The target is a methyltransferase type 12 domain-containing protein from Treponema.

Target sequence: MPNSFRMGIMDTAYFDSKAETWDARSARALRAEKIYNGIIAELYMNPGDHVLDFGCGTGLLGFQFIDAAGTVTFADTSSGMLEQVRKKAASLQGGKVKILDLTKHDVAETYNIIVSLLALHHIEDVEGTVYNLASHVGENGYICFSDLDLEDGSFHYPEVAPHNGIDRTVITDALRKGGMDIICNKTVYTEEKIIDGTVKTYPIFLIIGKRVG

Starting nanobody (VHH), numbered sequentially along the chain: EVQLVESGGGLVQPGGSLRLSCAASGFIFKYLGMSWVRQAPGKGLEWIGRIGRYGIISYNPSLKSLVTISRDNSKNTLYLQMNSLRAEDTATYYCARGLNFGYESGTESISGDTYWGQGTTVTVSS

In silico complex, binder last:
């Protein structure tokens, strides 16, 4: 099992144990929708495009591509998360959903669009992961990362993630080394949390690379 | 510039063994998956297998008992160990970056970031 990818992702039992997290889940769905809208404003999709949702969790971002895409592959290390994706997919007619268990398989196919939301800061080797994913983007394809800007460690407190947010230049440098042109680099959403009576804010960026030619 | 250079081919008797090497340069080898393919004289390409950046290996089911893929990231080198060789294993063997012809994946032609070596020839003959 790759140690750099497994850290920080919680299983389904944890998420199911908290009644008050329903409101947090609703906020996560709205966040994913806003980020999806930011992505589609910057790229062109073709019918039949293959989409990869890398570090998909319960699929909040990836499922928004279902109507426009040929297929969406949902990739994660958490069996609990992938089971939630399977449950959501069962209500969809047709064979548009693929599941990729990253504890058993590499990302090995080529995709027209790769998306990842709030997964990279849980991965120890961000540069290597970004560089690897870029190599799976086909001609004229796109790769989209949306994740936390650098923060003081309070976003997950008391839990510890491998990174307290991500320096965007780590991603843009790795994408350029992988032959991608950067076509978007902006703040797309700002998460807010109340910590010790104080509102703290956590900007979330959107970076999009394109394989030209 | 991406370069992939295979070596270790040659003439071997049936039942023999060979280890092929592929020296890689011009990219960050440790971050990428690597593949072996072969082409027998007058035949199409046959996928042998792939090893991912974390060491997960996929093999062509028909060749799985005959081959072992490994990599050494410190030497930027991909290896193919072949055992119990037969005349039908006579082929030119290529290492590749970015290919997956996996039988179960439904993979279409890989485009964009695909690179091939020059090949090394293995002849299995008594």
């Amino acid at each position: 099992m790759p140690n750099s990818f497994r850290m920080g992702i919680m299983d389904t039992a944890y998420f199911d144990s908290k009644a008050e997290t329903w409101d947090a889940r609703s906020a996560r769905a709205l966040r994913a929708e806003k980020i999806y809208n930011g992505i589609i404003a910057e790229l062109y999709m073709n019918p039949g495009d293959h989409v990869l949702d890398f570090g998909c969790g319960t699929g909040l971002l990836g499922f928004q591509f279902i109507d426009a895409a040929g297929t969406v592959t949902f990739a994660d290390t958490s069996s609990g998360m992938l089971e939630q994706v399977r449950k959501k997919a069962a209500s969809l007619q047709g064979g548009k959903v693929k599941i990729l268990d990253l504890t058993k398989h590499d990302v090995a196919e080529t995709y027209n669009i790769i998306v990842s939301l709030l997964a990279l800061h849980h991965i120890e080797d961000v540069e290597g992961t970004v560089y690897n994913l870029a190599s799976h983007v086909g001609e004229n394809g796109y790769i989209c990362f949306s994740d936390l800007d650098l923060e003081d460690g309070s976003f997950h407190y008391p839990e510890v993630a491998p990174h307290n947010g991500i320096d965007r230049t780590v991603i843009t440098d790795a994408l350029r080394k992988g032959g991608m042109d950067i076509i978007c680099n902006k703040t797309v959403y700002t998460e807010e949390k109340i910590i010790d009576g104080t509102v703290k804010t956590y900007p979330i960026f959107l970076i999009i690379g394109k394989r030209v030619g | 510039e991406v370069q992939l250079v295979e070596s270790g081919g040659g003439l071997v008797q049936p039942g023999g063994s060979l280890r092929l090497s592929c020296a890689a340069s011009g990219f960050i080898f440790k971050y990428l998956g690597m593949s072996w393919v072969r082409q027998a004289p007058g035949k199409g390409l046959e996928w042998i297998g792939r090893i991912g950046r974390y060491g997960i290996i996929s093999y062509n089911p028909s060749l799985k008992s005959l081959v072992t893929i490994s990599r050494d990231n410190s030497k930027n080198t991909l290896y193919l160990q072949m055992n119990s060789l037969r005349a039908e294993d006579t082929a030119t063997y290529y290492c590749a970056r970015g290919l997956n012809f996996g039988y179960e994946s439904g993979t279409e032609s890989i485009s964009g970031d695909t690179y091939w070596g020059q090949g090394t020839t293995v002849t299995v003959s008594s």

All structures and outcomes described here are computed predictions, untested by experiment.

Following Y54R, the binder is predicted to bind about as tightly as the starting design, which remains the template (the best design so far). In CDR2, Tyr54 only grazes target Ser4 and Thr129, whereas Arg54 forms a salt bridge with target Asp106 and hydrogen-bonds to the backbone of Leu102 and His105. Losses nearby may offset these gains: binder Arg50 gives up its hydrogen bond to the target Val107 backbone, and binder Ile56 leaves target Lys104.

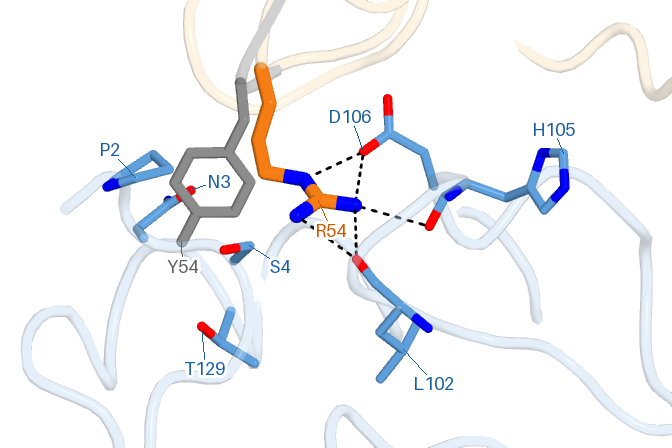
Y54R, with the old side chain in gray, the new one in orange and target residues, including Leu102, His105 and Asp106, in blue. These views use one predicted model apiece and draw its polar contacts as dashes; only those that persist from model to model count as bonds in the text.

The I56D variant is a weaker predicted binder than the template. Ile56 in CDR2 rests against target Lys104 and His105. Aspartate loses this packing and brings a negative charge near target Asp106, probably adding repulsion.

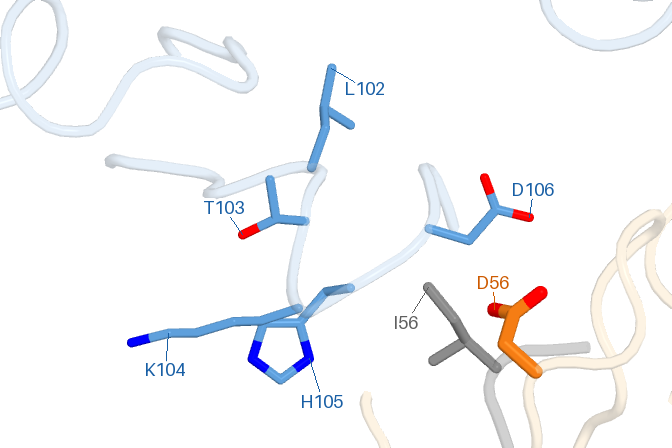
I56D beside target Lys104, His105 and Asp106.

I56S underperforms the template in the predictions. Ser56 hydrogen-bonds to target Asp106 but also gives up the packing against Lys104 and His105. Since a neutral replacement falls short too, the nonpolar bulk of isoleucine appears to matter.

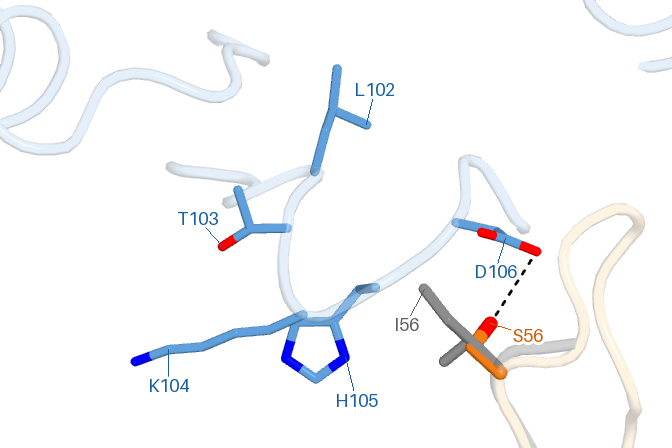
I56S beside the target loop from Leu102 to Asp106.

With L32Y+R53Y, the binder is expected to bind far less tightly. In the template, CDR1 Leu32 lies against target Tyr131, while CDR2 Arg53 forms a salt bridge with target Asp125, hydrogen-bonds to Thr129 and the Gly128 backbone, and contacts Asn132. The variant cannot be placed reliably on the target, and the effects of the two mutations cannot be separated.

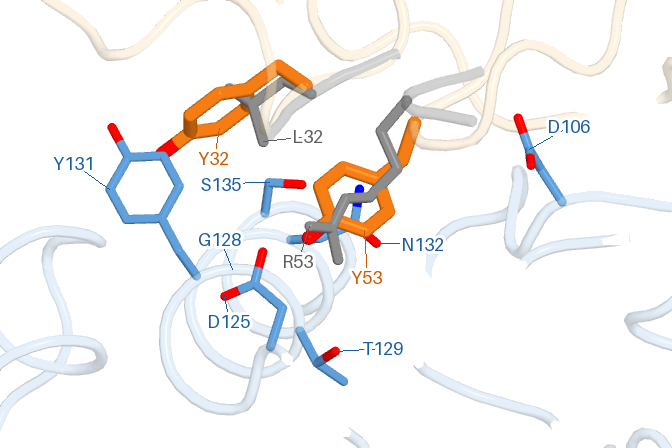
L32Y+R53Y laid onto the template's pose, near target Asp125, Thr129, Tyr131 and Asn132.

The Y54W+S111G variant is computed to be a weaker binder than the template. Trp54 settles against target Ser4 and Phe5, while glycine at CDR3 position 111 loses the serine's faint contact with target Thr110. As with Y54R, binder Arg50 loses its bond to target Val107, and binder Ile56 leaves target Lys104. The large indole may disturb its neighbors without offering a salt bridge in return, although either mutation could be responsible.

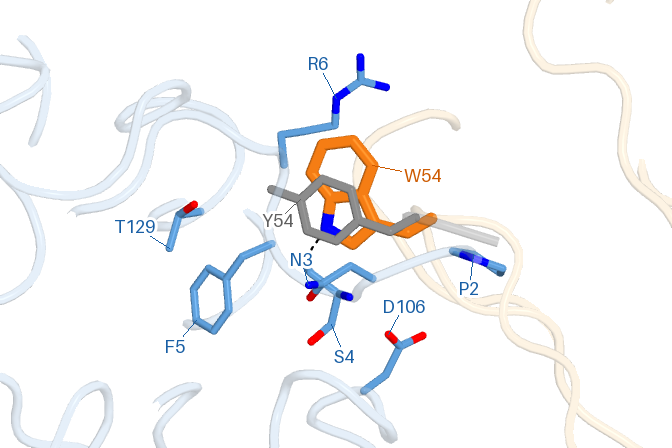
Y54W near target Ser4, Phe5 and Asp106.

R50F falls far below the template in predicted binding, with no dependable bound structure. Arg50 in CDR2 contacts target Ala108 and donates a hydrogen bond to the Val107 backbone. Y54R loses that bond at no net cost, so a poor fit of the rigid phenyl ring against this loop may be the larger problem.

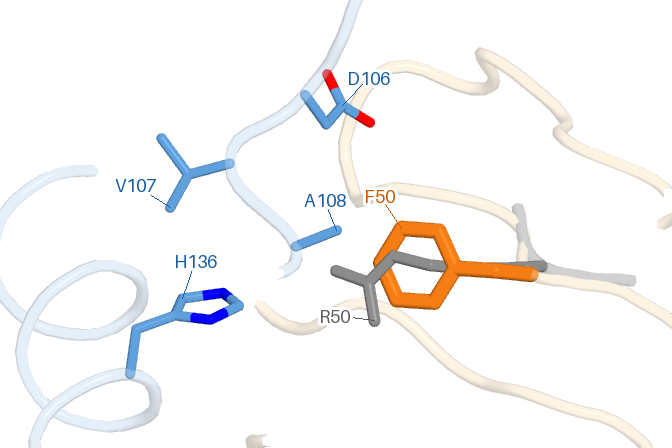
R50F near target Val107 and Ala108.

Following G52K, the binder is predicted to hold the target much less tightly. Gly52 in CDR2 comes close enough to hydrogen-bond to target Asp106 through its backbone. The lysine variant finds no convincing placement, which suggests that there is no room for a long side chain, even one opposite in charge to the aspartate.

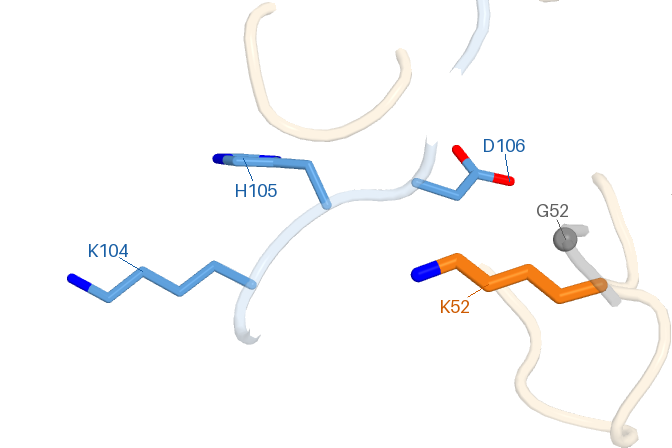
G52K beside target Lys104, His105 and Asp106.

The Y31T+L32T variant is modelled as a far weaker binder. In the template, Tyr31 spreads over Glu127, Gly128 and Tyr131 of a target helix and bonds to Asn132 through its backbone, while binder Leu32 also covers target Tyr131. Two short, polar threonines probably cannot supply this surface, but the bound geometry is uncertain and neither mutation is isolated.

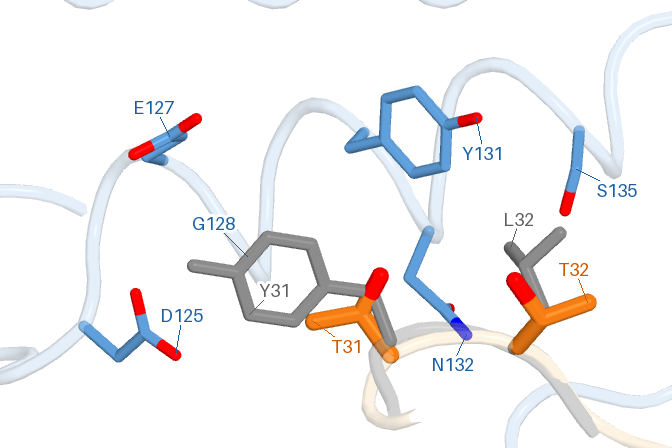
Y31T+L32T laid onto the template's pose, near target Glu127, Gly128, Tyr131 and Asn132.

Y54S outperforms the template in the predictions and is carried forward. In place of the loosely engaged tyrosine, Ser54 hydrogen-bonds to target Asp106. Binder Tyr31 and Asn100 also gain hydrogen bonds to target Asp125 and His136, respectively, although binder Ile56 leaves target Lys104. Serine seems small enough to engage the aspartate without costing binder Arg50 its hydrogen bond, as arginine does here.

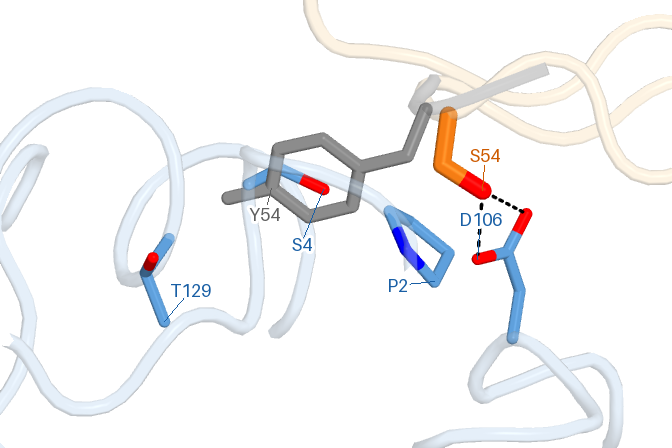
Y54S near target Ser4, Asp106 and Thr129.

With D113R added, the binder is expected to bind more tightly, and this variant becomes the template. Asp113 in CDR3 only brushes target Gly178 and Arg211. Arg113 lies against Arg211 and hydrogen-bonds to the target Gly213 backbone, and these contacts may outweigh the repulsion between like charges. Elsewhere, binder Tyr103 gains a bond to the target Asp106 backbone, while binder Tyr31, Asn100 and Ser109 each lose a hydrogen bond, so the cause may not be purely local.

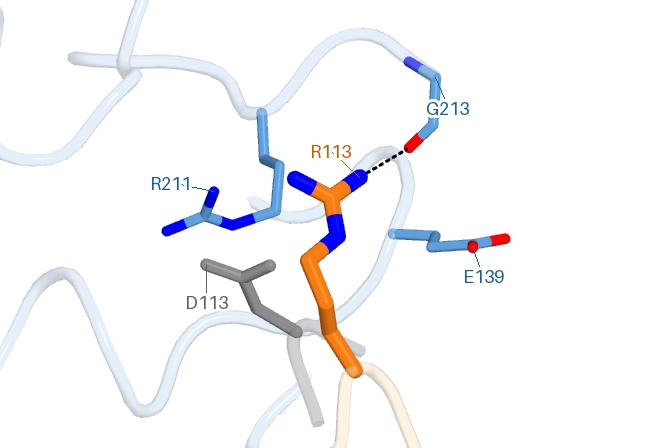
D113R, with the previous binder laid onto the new pose, near target Glu139, Arg211 and Gly213.

The L32F variant is a much weaker predicted binder than the template. Leu32 sits against target Tyr131, and phenylalanine in its place yields no trustworthy complex. Both side chains are nonpolar, so size or shape is the likely obstacle. The same could account for the result with L32Y+R53Y.

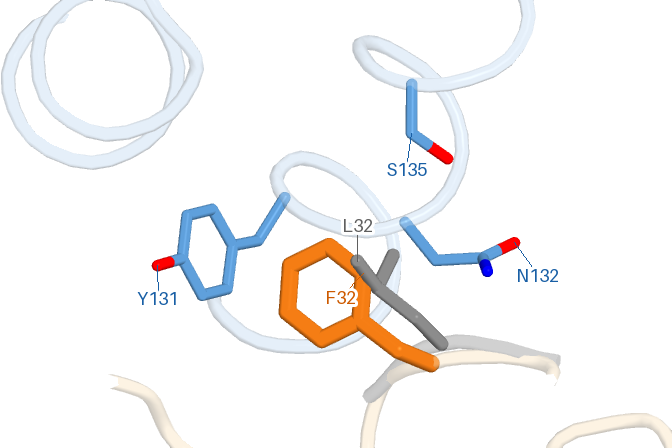
L32F beside target Tyr131, Asn132 and Ser135.

G33A+R53Y ranks below the template in computed binding. Gly33 in CDR1 has no consistent target contact, and Ala33 only just reaches target Asn132. Tyr53 trades the salt bridge with target Asp125 for a hydrogen bond, bonds to the Thr129 backbone, stays against Gly128 and Asn132, and adds Ser4 and Phe5. Meanwhile, binder Tyr103 shifts from target Leu100, His105 and Asp106 to His50, Thr71 and Lys98. This CDR3 rearrangement may be the cost, though it cannot be assigned to one mutation.

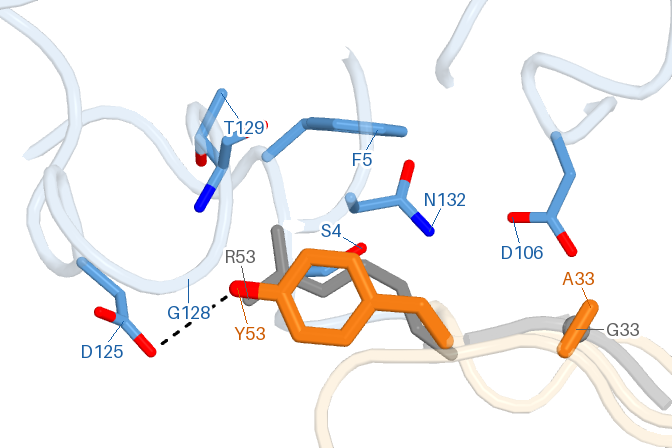
G33A+R53Y near target Ser4, Phe5, Asp125, Thr129 and Asn132.

Following Y31L+R50Y, the binder is predicted to bind far less tightly. In the template, Tyr31 covers target Asp125, Gly128 and Tyr131, and binder Arg50 meets target Ala108. No reliable structure shows what the replacements do. The result echoes the earlier variants at both positions, but the share of each is unknown.

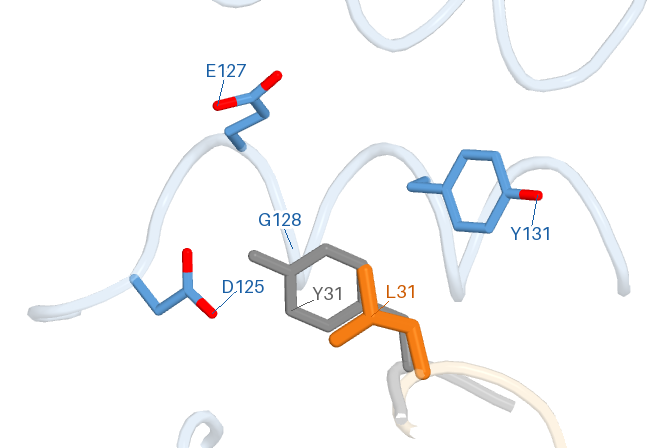
Y31L near target Asp125, Glu127, Gly128 and Tyr131.

The R53Y+S58D variant is modelled as a stronger binder, and both mutations are kept. Tyr53 again replaces the salt bridge with a hydrogen bond to target Asp125, bonds to the Thr129 backbone and lies on Gly128 and Asn132. In CDR2, Asp58 lightly touches target His105, where Ser58 has no lasting contact, and binder Ser54 gains a backbone bond to target Asp106. Neither mutation can be credited alone, but the contrast with G33A+R53Y suggests that Ala33 is harmful, Asp58 is helpful, or both.

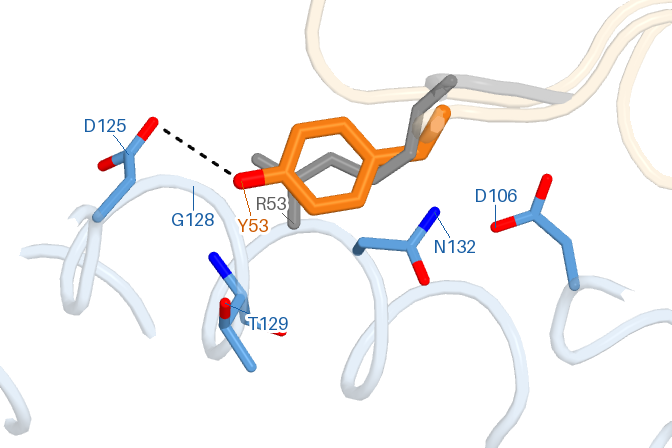
R53Y near target Asp125, Gly128, Thr129 and Asn132.

Y53F underperforms the new template in the predictions. Phe53 contacts target Ser4, Phe5, Gly128, Thr129 and Asn132 but loses the hydrogen bonds to Asp125 and the Thr129 backbone. Only the hydroxyl is removed, so these bonds appear to be worth more than the wider packing.

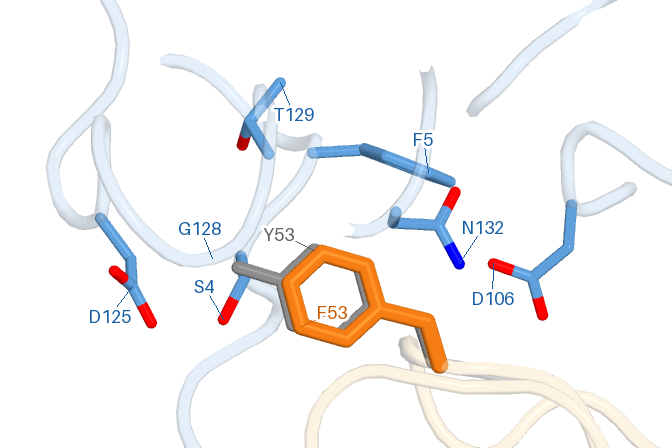
Y53F near target Ser4, Phe5, Asp125 and Thr129.

The highest-ranked design carries R53Y+Y54S+S58D+D113R. It is predicted to bind far better than the starting design, and its interface is modelled with confidence.

Final sequence: EVQLVESGGGLVQPGGSLRLSCAASGFIFKYLGMSWVRQAPGKGLEWIGRIGYSGIIDYNPSLKSLVTISRDNSKNTLYLQMNSLRAEDTATYYCARGLNFGYESGTESISGRTYWGQGTTVTVSS

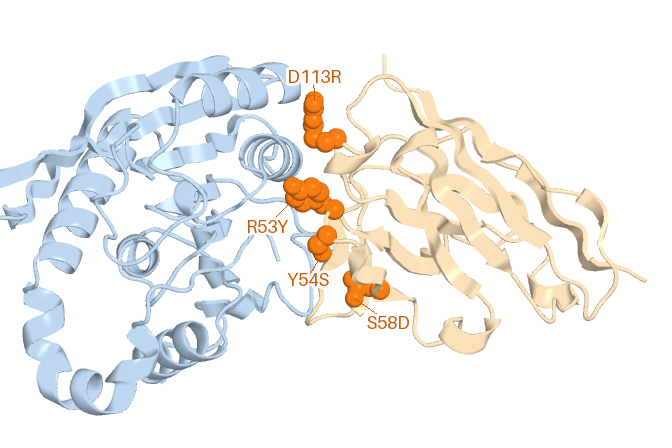
The final complex, with the target in pale blue, the binder in pale orange and the side chains that differ from the start as orange spheres.

The predictions favor a binder that grips both the target helix around Tyr131 and the loop around Asp106. On the helix, they favor nonpolar packing from binder Ile28, Tyr31 and Leu32, together with a side chain at 53 that both packs and donates hydrogen bonds, such as tyrosine (here accompanied by Asp58). Along the loop, they favor arginine at binder position 50, glycine at 52, a small hydrogen-bonding serine at 54 and nonpolar isoleucine at 56. CDR3 extends the interface, with Asn100, Phe101 and Tyr103 on the same loop and Arg113 against target Arg211.

The largest predicted losses accompany aromatic residues at binder positions 32 or 50, lysine at 52, and double mutations that replace Tyr31. The models also disfavor short polar or acidic residues at 56, removal of the Tyr53 hydroxyl, and the combinations Y54W+S111G and G33A+R53Y.